Researcher: A loop tryptophan stands out at this site on mll1393, an uncharacterized isomerase from Mesorhizobium japonicum.

The target sequence is: MQTRNYLLYDVFTTERLAGNPLAVVLDCKGLDTIAMQAIAREFNLSETVFVLPPDNPKHKNRIRIFTPDYEMPFAGHPTVGSAIALAELAGESGAGIFVLEENIGPVRCAVSRHDGAAFAEFDLAKLPEPLQLEADPQAIGAALGLAPHEIGFENHRVAFWSAGVPYVTIPVANLEAAGRIRLDNQAWSELAPRKSEWAFASPYVYCRETVNHESAFHVRMIVPGTPSYEDPATGSAAAAFAGAIMHFDAPTDGISQLWIEQGLEMGRPSRIRLELTVQGGKLASARIGGHAVKVADGKLFI

The starting nanobody, numbered sequentially along its chain, is: ELQLVESGGGLVQAGGSLTVSCAASGFTFSRYAMGWSRQAPGKERELVAGISSGGSTYYADTVKGRFTISRDNAKNTLYLQMNSLKPEDTAMYYCARVDYGRYDYPYFDYWGQGTQVTVSG

Modelled complex:
């Protein structure tokens, strides 16, 4: 086949040209892994999704998720964006539940309309757990370009959490402090824990003060590097952050839904919904969700 | 300030052995993954071997079983022991540091000037 149709969605947003961009390549039967990787490199987005027929006929589709350099077993905004894109292609779908087959396994997705826009969510496969952090808060503040008194608020302290991908969760005093952070990569490399044998964990900066009244927290996530990269919306970090919320805020039993705003400083405003189900003072389950909006479509000549 | 200085290259006969080394300075060596890459004339640079900060190793298929990467964190030195050398191993060998990855995959942010290994025969 000489062509493939693709869709471009912005995920974790109701507005075009915001959120985290996602390319969705349709009808990918017959593409091999080398071709998929080359196409993902051509798009040069955080991730590109390739839609395949499901192995189990009861499932909606199989998807494969690629960064420009590597295939992922699972990723949050690609799952949300793919679920919405596939539901909208089906046309008349309203609310629905279906399964996307991902390399990590089947992922159950709920798609609905929320405030007049398409919304998707999925259950976390792994709940957040605390990890040991030896870093000095004063050193963390310096690595972010902040004074020591600007690190922390209320009872919130620097911590290290993972729901699959670990993040250093860093409370800062307010929006002004969050807006001034500038990651010193060399300083960070001297204090950061590892996210893997090959890489240091990323800082996830948060504060209680928000730009949008609906948001519970304002956050920034910066991938260390030369150069560093600020992600507009990070589902895996929101999943890890659920651990910090449970630990420091101790929400009451029941279901809590929190909007987390991200990407405002880098110019791609985004919103991630975190749903927490608390039983007996403990997190029983959690969901990550958000909106997505179609931006473009086209054809790949390959 | 940040420096990677390779040494130990030279001319060796096919089937022979050679060890190249890399002296690192200007950063906390023990906290970084490190690797060796090579570039033959007219070819692109290729990753040969890597070693994580925790000691896990990676080898390209073309050298697996013949080459051994190691590190001495007390001396800030990276090594590549090359055995059963072939003419195809002739290349400039570069010591490289792994950066923080945007993805969980090795990305090299800095490398030295290289040391020439020439395999005759």
């Amino acid at each position: 086949m000489q062509t493939r149709n693709y869709l471009l969605y912005d995920v974790f947003t109701t507005e075009r040209l915001a959120g985290n961009p996602l390319a969705v390549v349709l009808d990918c039967k017959g593409l091999d892994t080398i071709a998929m990787q080359a196409i993902a490199r051509e798009f040069n987005l955080s991730e590109t999704v390739f839609v395949l027929p499901p192995d189990n006929p009861k499932h909606k589709n199989r998807i494969r998720i690629f960064t420009p350099d590597y295939e992922m077993p699972f990723a949050g905004h690609p799952t949300v964006g793919s679920a919405i894109a596939l539901a909208e292609l089906a046309g008349e779908s309203g609310a629905g539940i279906f399964v996307l087959e991902e390399n990590i396994g089947p992922v159950r997705c709920a798609v609905s309309r929320h405030d007049g826009a398409a919304f998707a969510e999925f259950d976390l496969a792994k709940l957040p757990e605390p990890l040991q952090l030896e870093a000095d808060p004063q050193a963390i503040g310096a690595a972010l370009g902040l004074a020591p008194h600007e690190i922390g608020f209320e009872n919130h302290r620097v911590a290290f959490w993972s729901a699959g991908v670990p993040y250093v969760t860093i409370p800062v005093a307010n929006l002004e402090a969050a807006g001034r952070i500038r990651l010193d990569n060399q300083a960070w490399s001297e204090l950061a824990p590892r996210k893997s044998e090959w890489a240091f964990a990323s800082p996830y900066v948060y504060c209680r003060e928000t730009v949008n009244h609906e948001s519970a927290f304002h956050v920034r996530m910066i991938v260390p590097g030369t150069p560093s990269y600020e992600d507009p919306a990070t589902g895996s970090a929101a999943a890890a952050f659920a651990g910090a919320i449970m630990h420091f805020d101790a929400p009451t039993d029941g279901i809590s839904q929190l909007w987390i705003e991200q990407g405002l400083e880098m110019g791609r405003p985004s919103r991630i919904r975190l749903e927490l189900t608390v039983q007996g003072g403990k997190l029983a389950s959690a969901r990550i969700g958000g909106h997505a909006v179609k931006v473009a479509d086209g054809k790949l000549f390959i | 300030e940040l420096q990677l200085v390779e040494s130990g290259g030279g001319l060796v006969q096919a089937g022979g052995s050679l060890t190249v080394s890399c002296a690192a300075s200007g950063f906390t060596f023990s906290r970084y993954a490190m690797g060796w890459s090579r570039q033959a004339p007219g070819k692109e640079r290729e990753l040969v071997a890597g070693i994580s900060s925790g000691g896990s190793t990676y080898y390209a298929d073309t050298v697996k079983g013949r080459f051994t990467i190691s590190r001495d964190n007390a001396k800030n030195t990276l090594y590549l022991q090359m055995n059963s050398l072939k003419p195809e191993d002739t290349a400039m060998y570069y010591c490289a540091r792994v950066d923080y990855g945007r993805y969980d995959y090795p990305y090299f942010d800095y490398w030295g000037q290289g040391t020439q290994v020439t395999v005759s025969g």

Modeller: That tryptophan, target W198, meets all three of the binder's CDR loops. Every structure and binding effect here is computed, and none is measured.

Researcher: The first round is V98→D in CDR3, where the valine only grazes target W198. What happens?

Modeller: It is strongly favored by the calculation and becomes the current lead. The aspartate grazes target R194 and W198, the pose shifts, and binder D99 gains a hydrogen bond to target T226. A negative charge may suit the nearby arginine, though the benefit could be indirect.

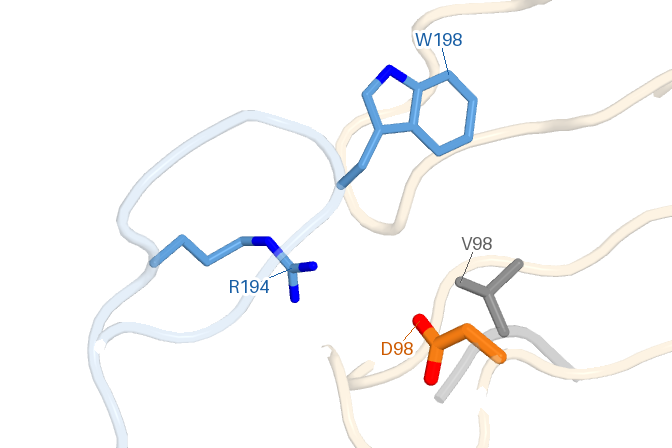
V98→D beside target R194 and W198, with the old side chain gray, the new one orange and target residues blue. Dashes in these pictures mark polar contacts in a single prediction; the text follows the consensus of the predictions, so the two can differ.

Researcher: What about A33→T with D98→G? In CDR1, A33 rests against target W198, while D98 brushes R194 and W198.

Modeller: The pair underperforms badly in silico and is dropped. T33 still meets W198, but G98 has no steady contact. Glycine may loosen CDR3, although neither substitution is isolated.

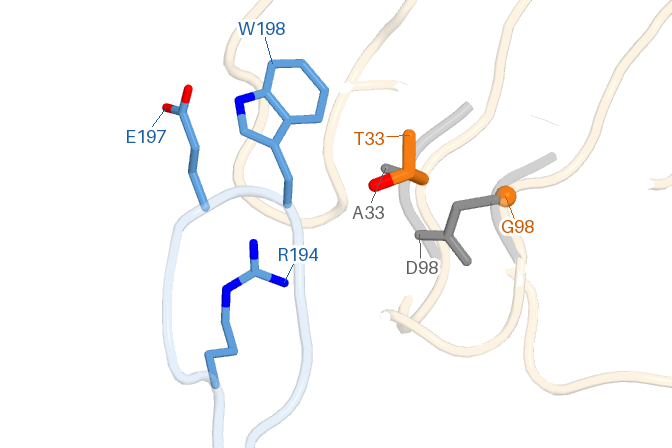
A33→T and D98→G with target R194, E197 and W198.

Researcher: Next come T28→K, Y107→K and D109→G. In CDR1, T28 hydrogen-bonds to target E190; the two CDR3 residues have no steady partner.

Modeller: Together they are predicted to destabilize the complex greatly, so the current lead stays. K28 lies against E190 and K107 forms a salt bridge with target D69, but binder D99 loses target G225 and T226. That loss may outweigh the bridge.

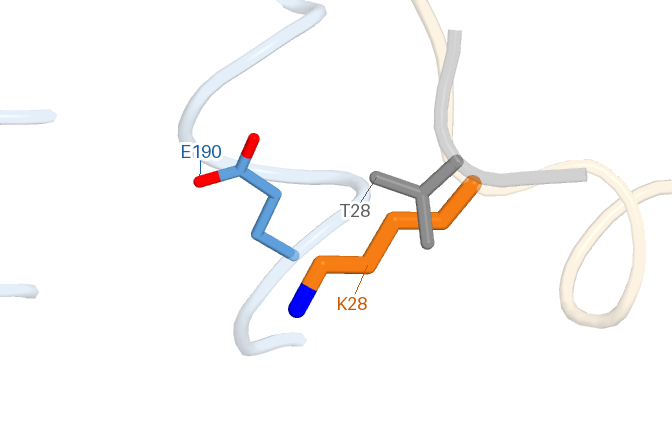
T28→K beside target E190.

Researcher: And S53→Y in CDR2, whose serine hydrogen-bonds to target R194?

Modeller: The prediction is essentially unchanged, and serine stays. Tyrosine leans on target R194 and E197, perhaps trading a hydrogen bond for packing of similar worth.

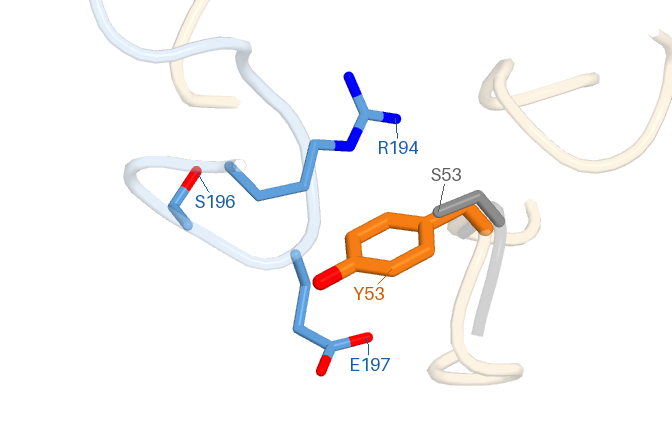
S53→Y with target R194, S196 and E197.

Researcher: How does Y107→K fare alone, replacing a tyrosine with no lasting target contact?

Modeller: It outperforms the current lead in silico and takes its place. Lysine forms a salt bridge with target D69, and binder S52 regains a hydrogen bond to target E197. Charge pairing probably helps, which suggests the earlier triple suffered from its other substitutions.

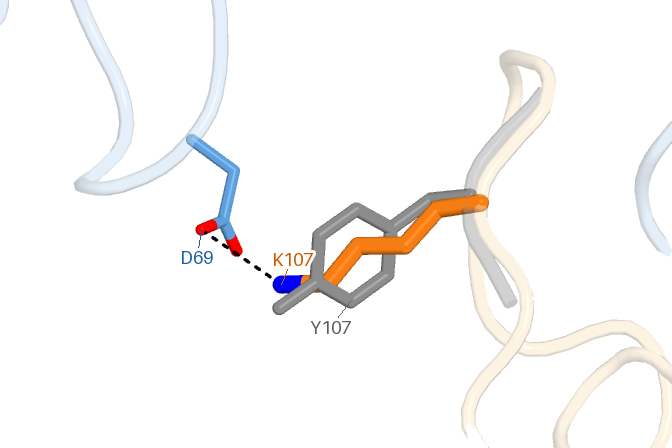
Y107→K beside target D69.

Researcher: What does A33→S do, given that the alanine sits against target W198?

Modeller: The calculation is indifferent, so alanine remains. Serine also touches W198, suggesting that either small side chain fits and the hydroxyl adds little.

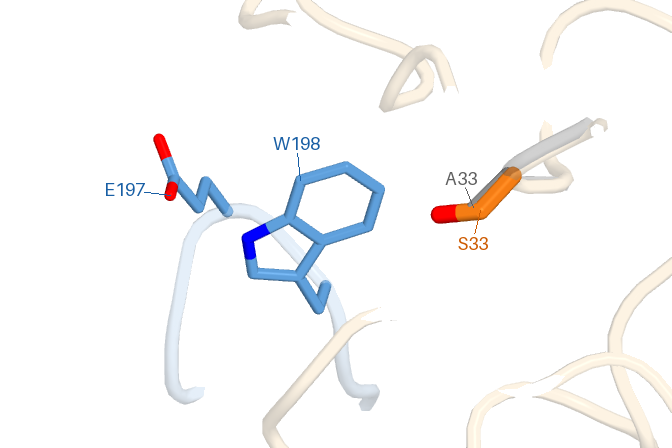
A33→S with target E197 and W198.

Researcher: Now take R97→K, D98→G and K107→S, all in CDR3. R97 has no steady contact, D98 skims target W198, and K107 pairs with target D69.

Modeller: This set is heavily disfavored by the calculation and is discarded. None of the new residues holds a target contact, the salt bridge disappears, and binder D99 loses its bond to the backbone of target T226. Both poorly rated variants with G98 carry other substitutions, so glycine is only a suspect.

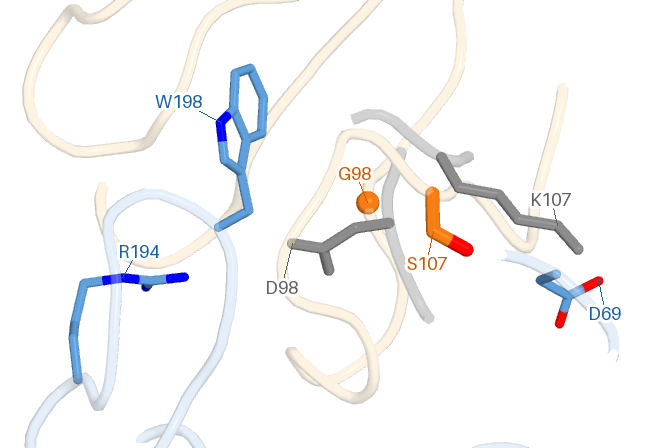
K107→S and D98→G with target D69, R194 and W198.

Researcher: In CDR2, G50 scarcely reaches target W198. What comes of G50→A?

Modeller: It ties in silico and is not kept. The added methyl meets W198 while binder Y58 loses its contact there, so the effects may cancel.

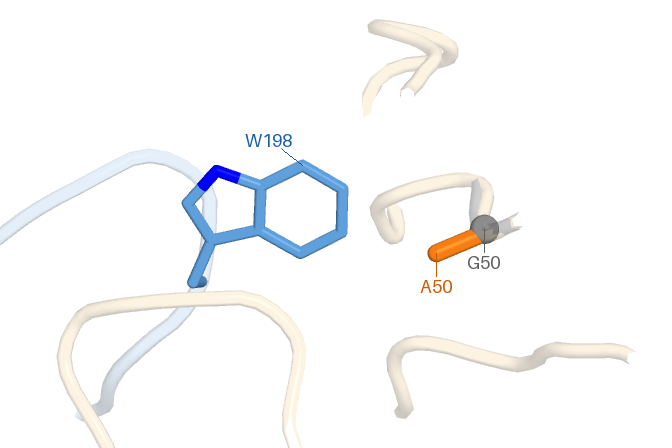
G50→A beside target W198.

Researcher: What about D99→N with K107→R? D99 lies against target G225 and T226, hydrogen-bonding to the latter's backbone and side chain, and K107 bridges to target D69.

Modeller: Predicted stability hardly moves, and the current lead stands. N99 keeps the G225 contact and the backbone bond, while arginine preserves the salt bridge. The important interactions seem to survive.

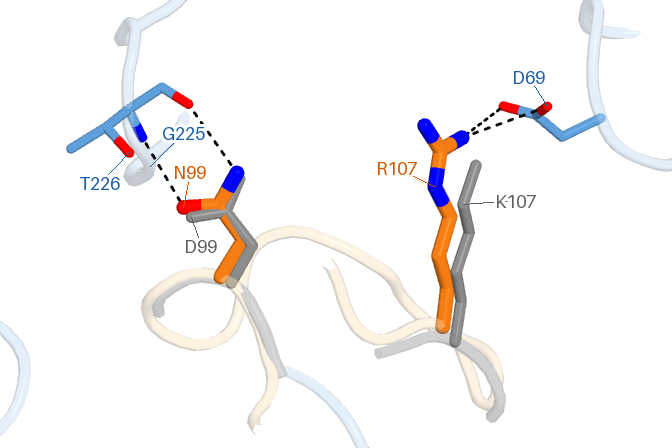
D99→N and K107→R with target D69, G225 and T226.

Researcher: And Y58→W, at a CDR2 tyrosine that rests on target W198?

Modeller: The calculation finds no real difference, so tyrosine stays. The larger ring only brushes W198, while binder S53 gains a hydrogen bond to the backbone of target E197. Extra bulk apparently buys nothing.

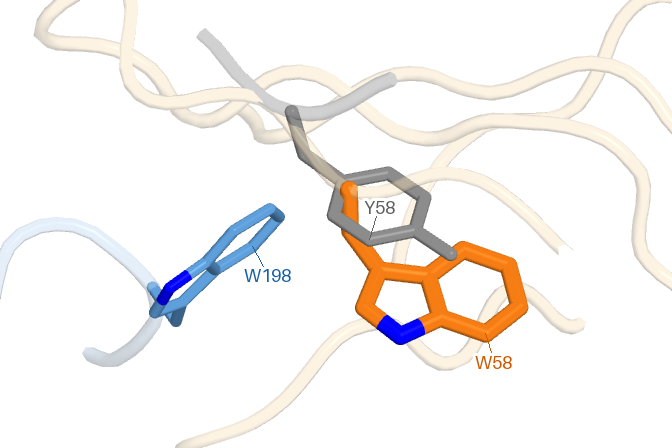
Y58→W beside target W198.

Researcher: This round pairs T28→K with D99→N. T28 hydrogen-bonds to target E190, and D99 holds target G225 and T226.

Modeller: The pair is predicted to stabilize the complex slightly and becomes the current lead. K28 rests against E190 without a salt bridge, N99 retains G225 and the T226 backbone bond, and binder R102 gains a hydrogen bond to the backbone of target P224. A more positive binder may suit this site's acidic residues, but neither substitution earns the credit alone.

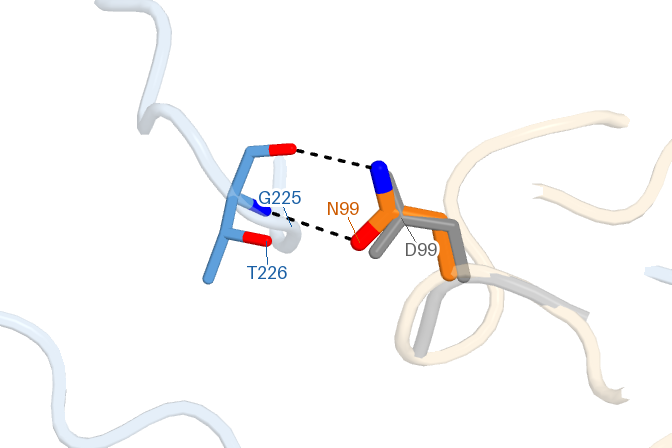
D99→N with target G225 and T226.

Researcher: D98 makes only glancing contact with target W198. What follows from D98→I?

Modeller: It underperforms by a wide margin in silico, so aspartate stays. Isoleucine settles against W198, but the pose shifts, binder N99 loses target G225 and T226, and binder Y100 loses target N185. Since valine also fares poorly, I infer that aspartate supports a CDR3 placement that branched hydrophobic residues do not.

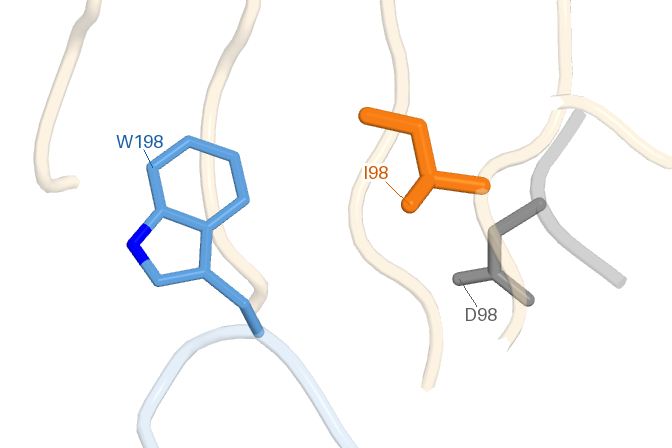
D98→I beside target W198.

Researcher: How about K28→N, where the lysine leans on target E190?

Modeller: The computed result is level, and lysine is retained. Asparagine adds a hydrogen bond to E190, while binder S53 loses one to target R194. A positive charge here seems dispensable.

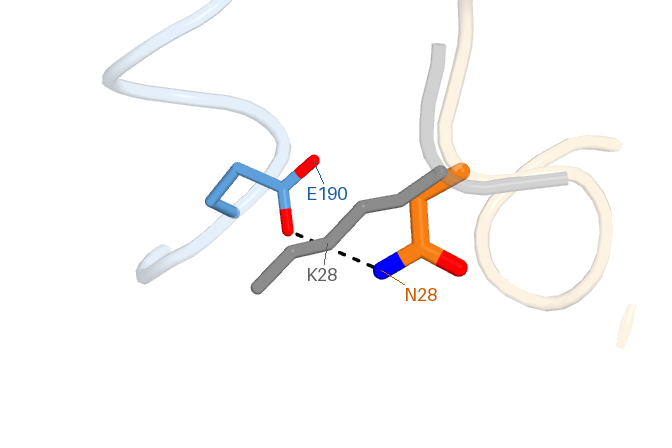
K28→N beside target E190.

Researcher: And K28→T, S30→N and K107→R together? K28 touches target E190, S30 in CDR1 has no steady partner, and K107 pairs with target D69.

Modeller: They are neither favored nor disfavored by the calculation, and are not carried forward. T28 hydrogen-bonds to E190, N30 finds no partner, and R107 keeps the salt bridge. Retaining the same partners probably explains the tie.

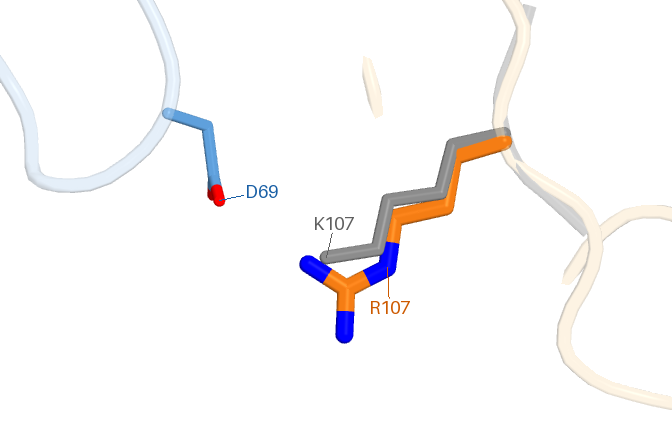
K107→R beside target D69.

Researcher: Which design is best overall?

Modeller: The one carrying T28→K, V98→D, D99→N and Y107→K. It far outperforms the start in silico, and its interface is predicted with confidence.

Its sequence is: ELQLVESGGGLVQAGGSLTVSCAASGFKFSRYAMGWSRQAPGKERELVAGISSGGSTYYADTVKGRFTISRDNAKNTLYLQMNSLKPEDTAMYYCARDNYGRYDYPKFDYWGQGTQVTVSG

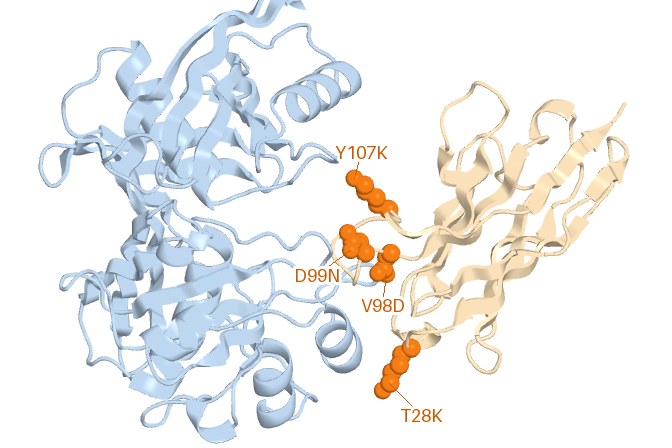
The whole final complex, with the target pale blue, the binder pale orange and side chains that differ from the start as orange spheres.

Researcher: So what does this target want from a binder?

Modeller: The predictions favor aspartate at binder position 98, although its sparse contacts do not explain why, and lysine or arginine at 107 to pair with target D69. Position 99 suits asparagine or aspartate, bonded to the backbone of target T226, and 28 accepts several polar residues facing target E190. Binder A33, S52 and P106 cradle target W198, while binder R31 and Y32 hydrogen-bond to target S189, and binder Y100 and Y105 supply aromatic packing.

The predictions show no gain from extra bulk around W198. They argue against valine or isoleucine at 98, probably glycine too, and against combinations that pull position 99 away from target G225 and T226.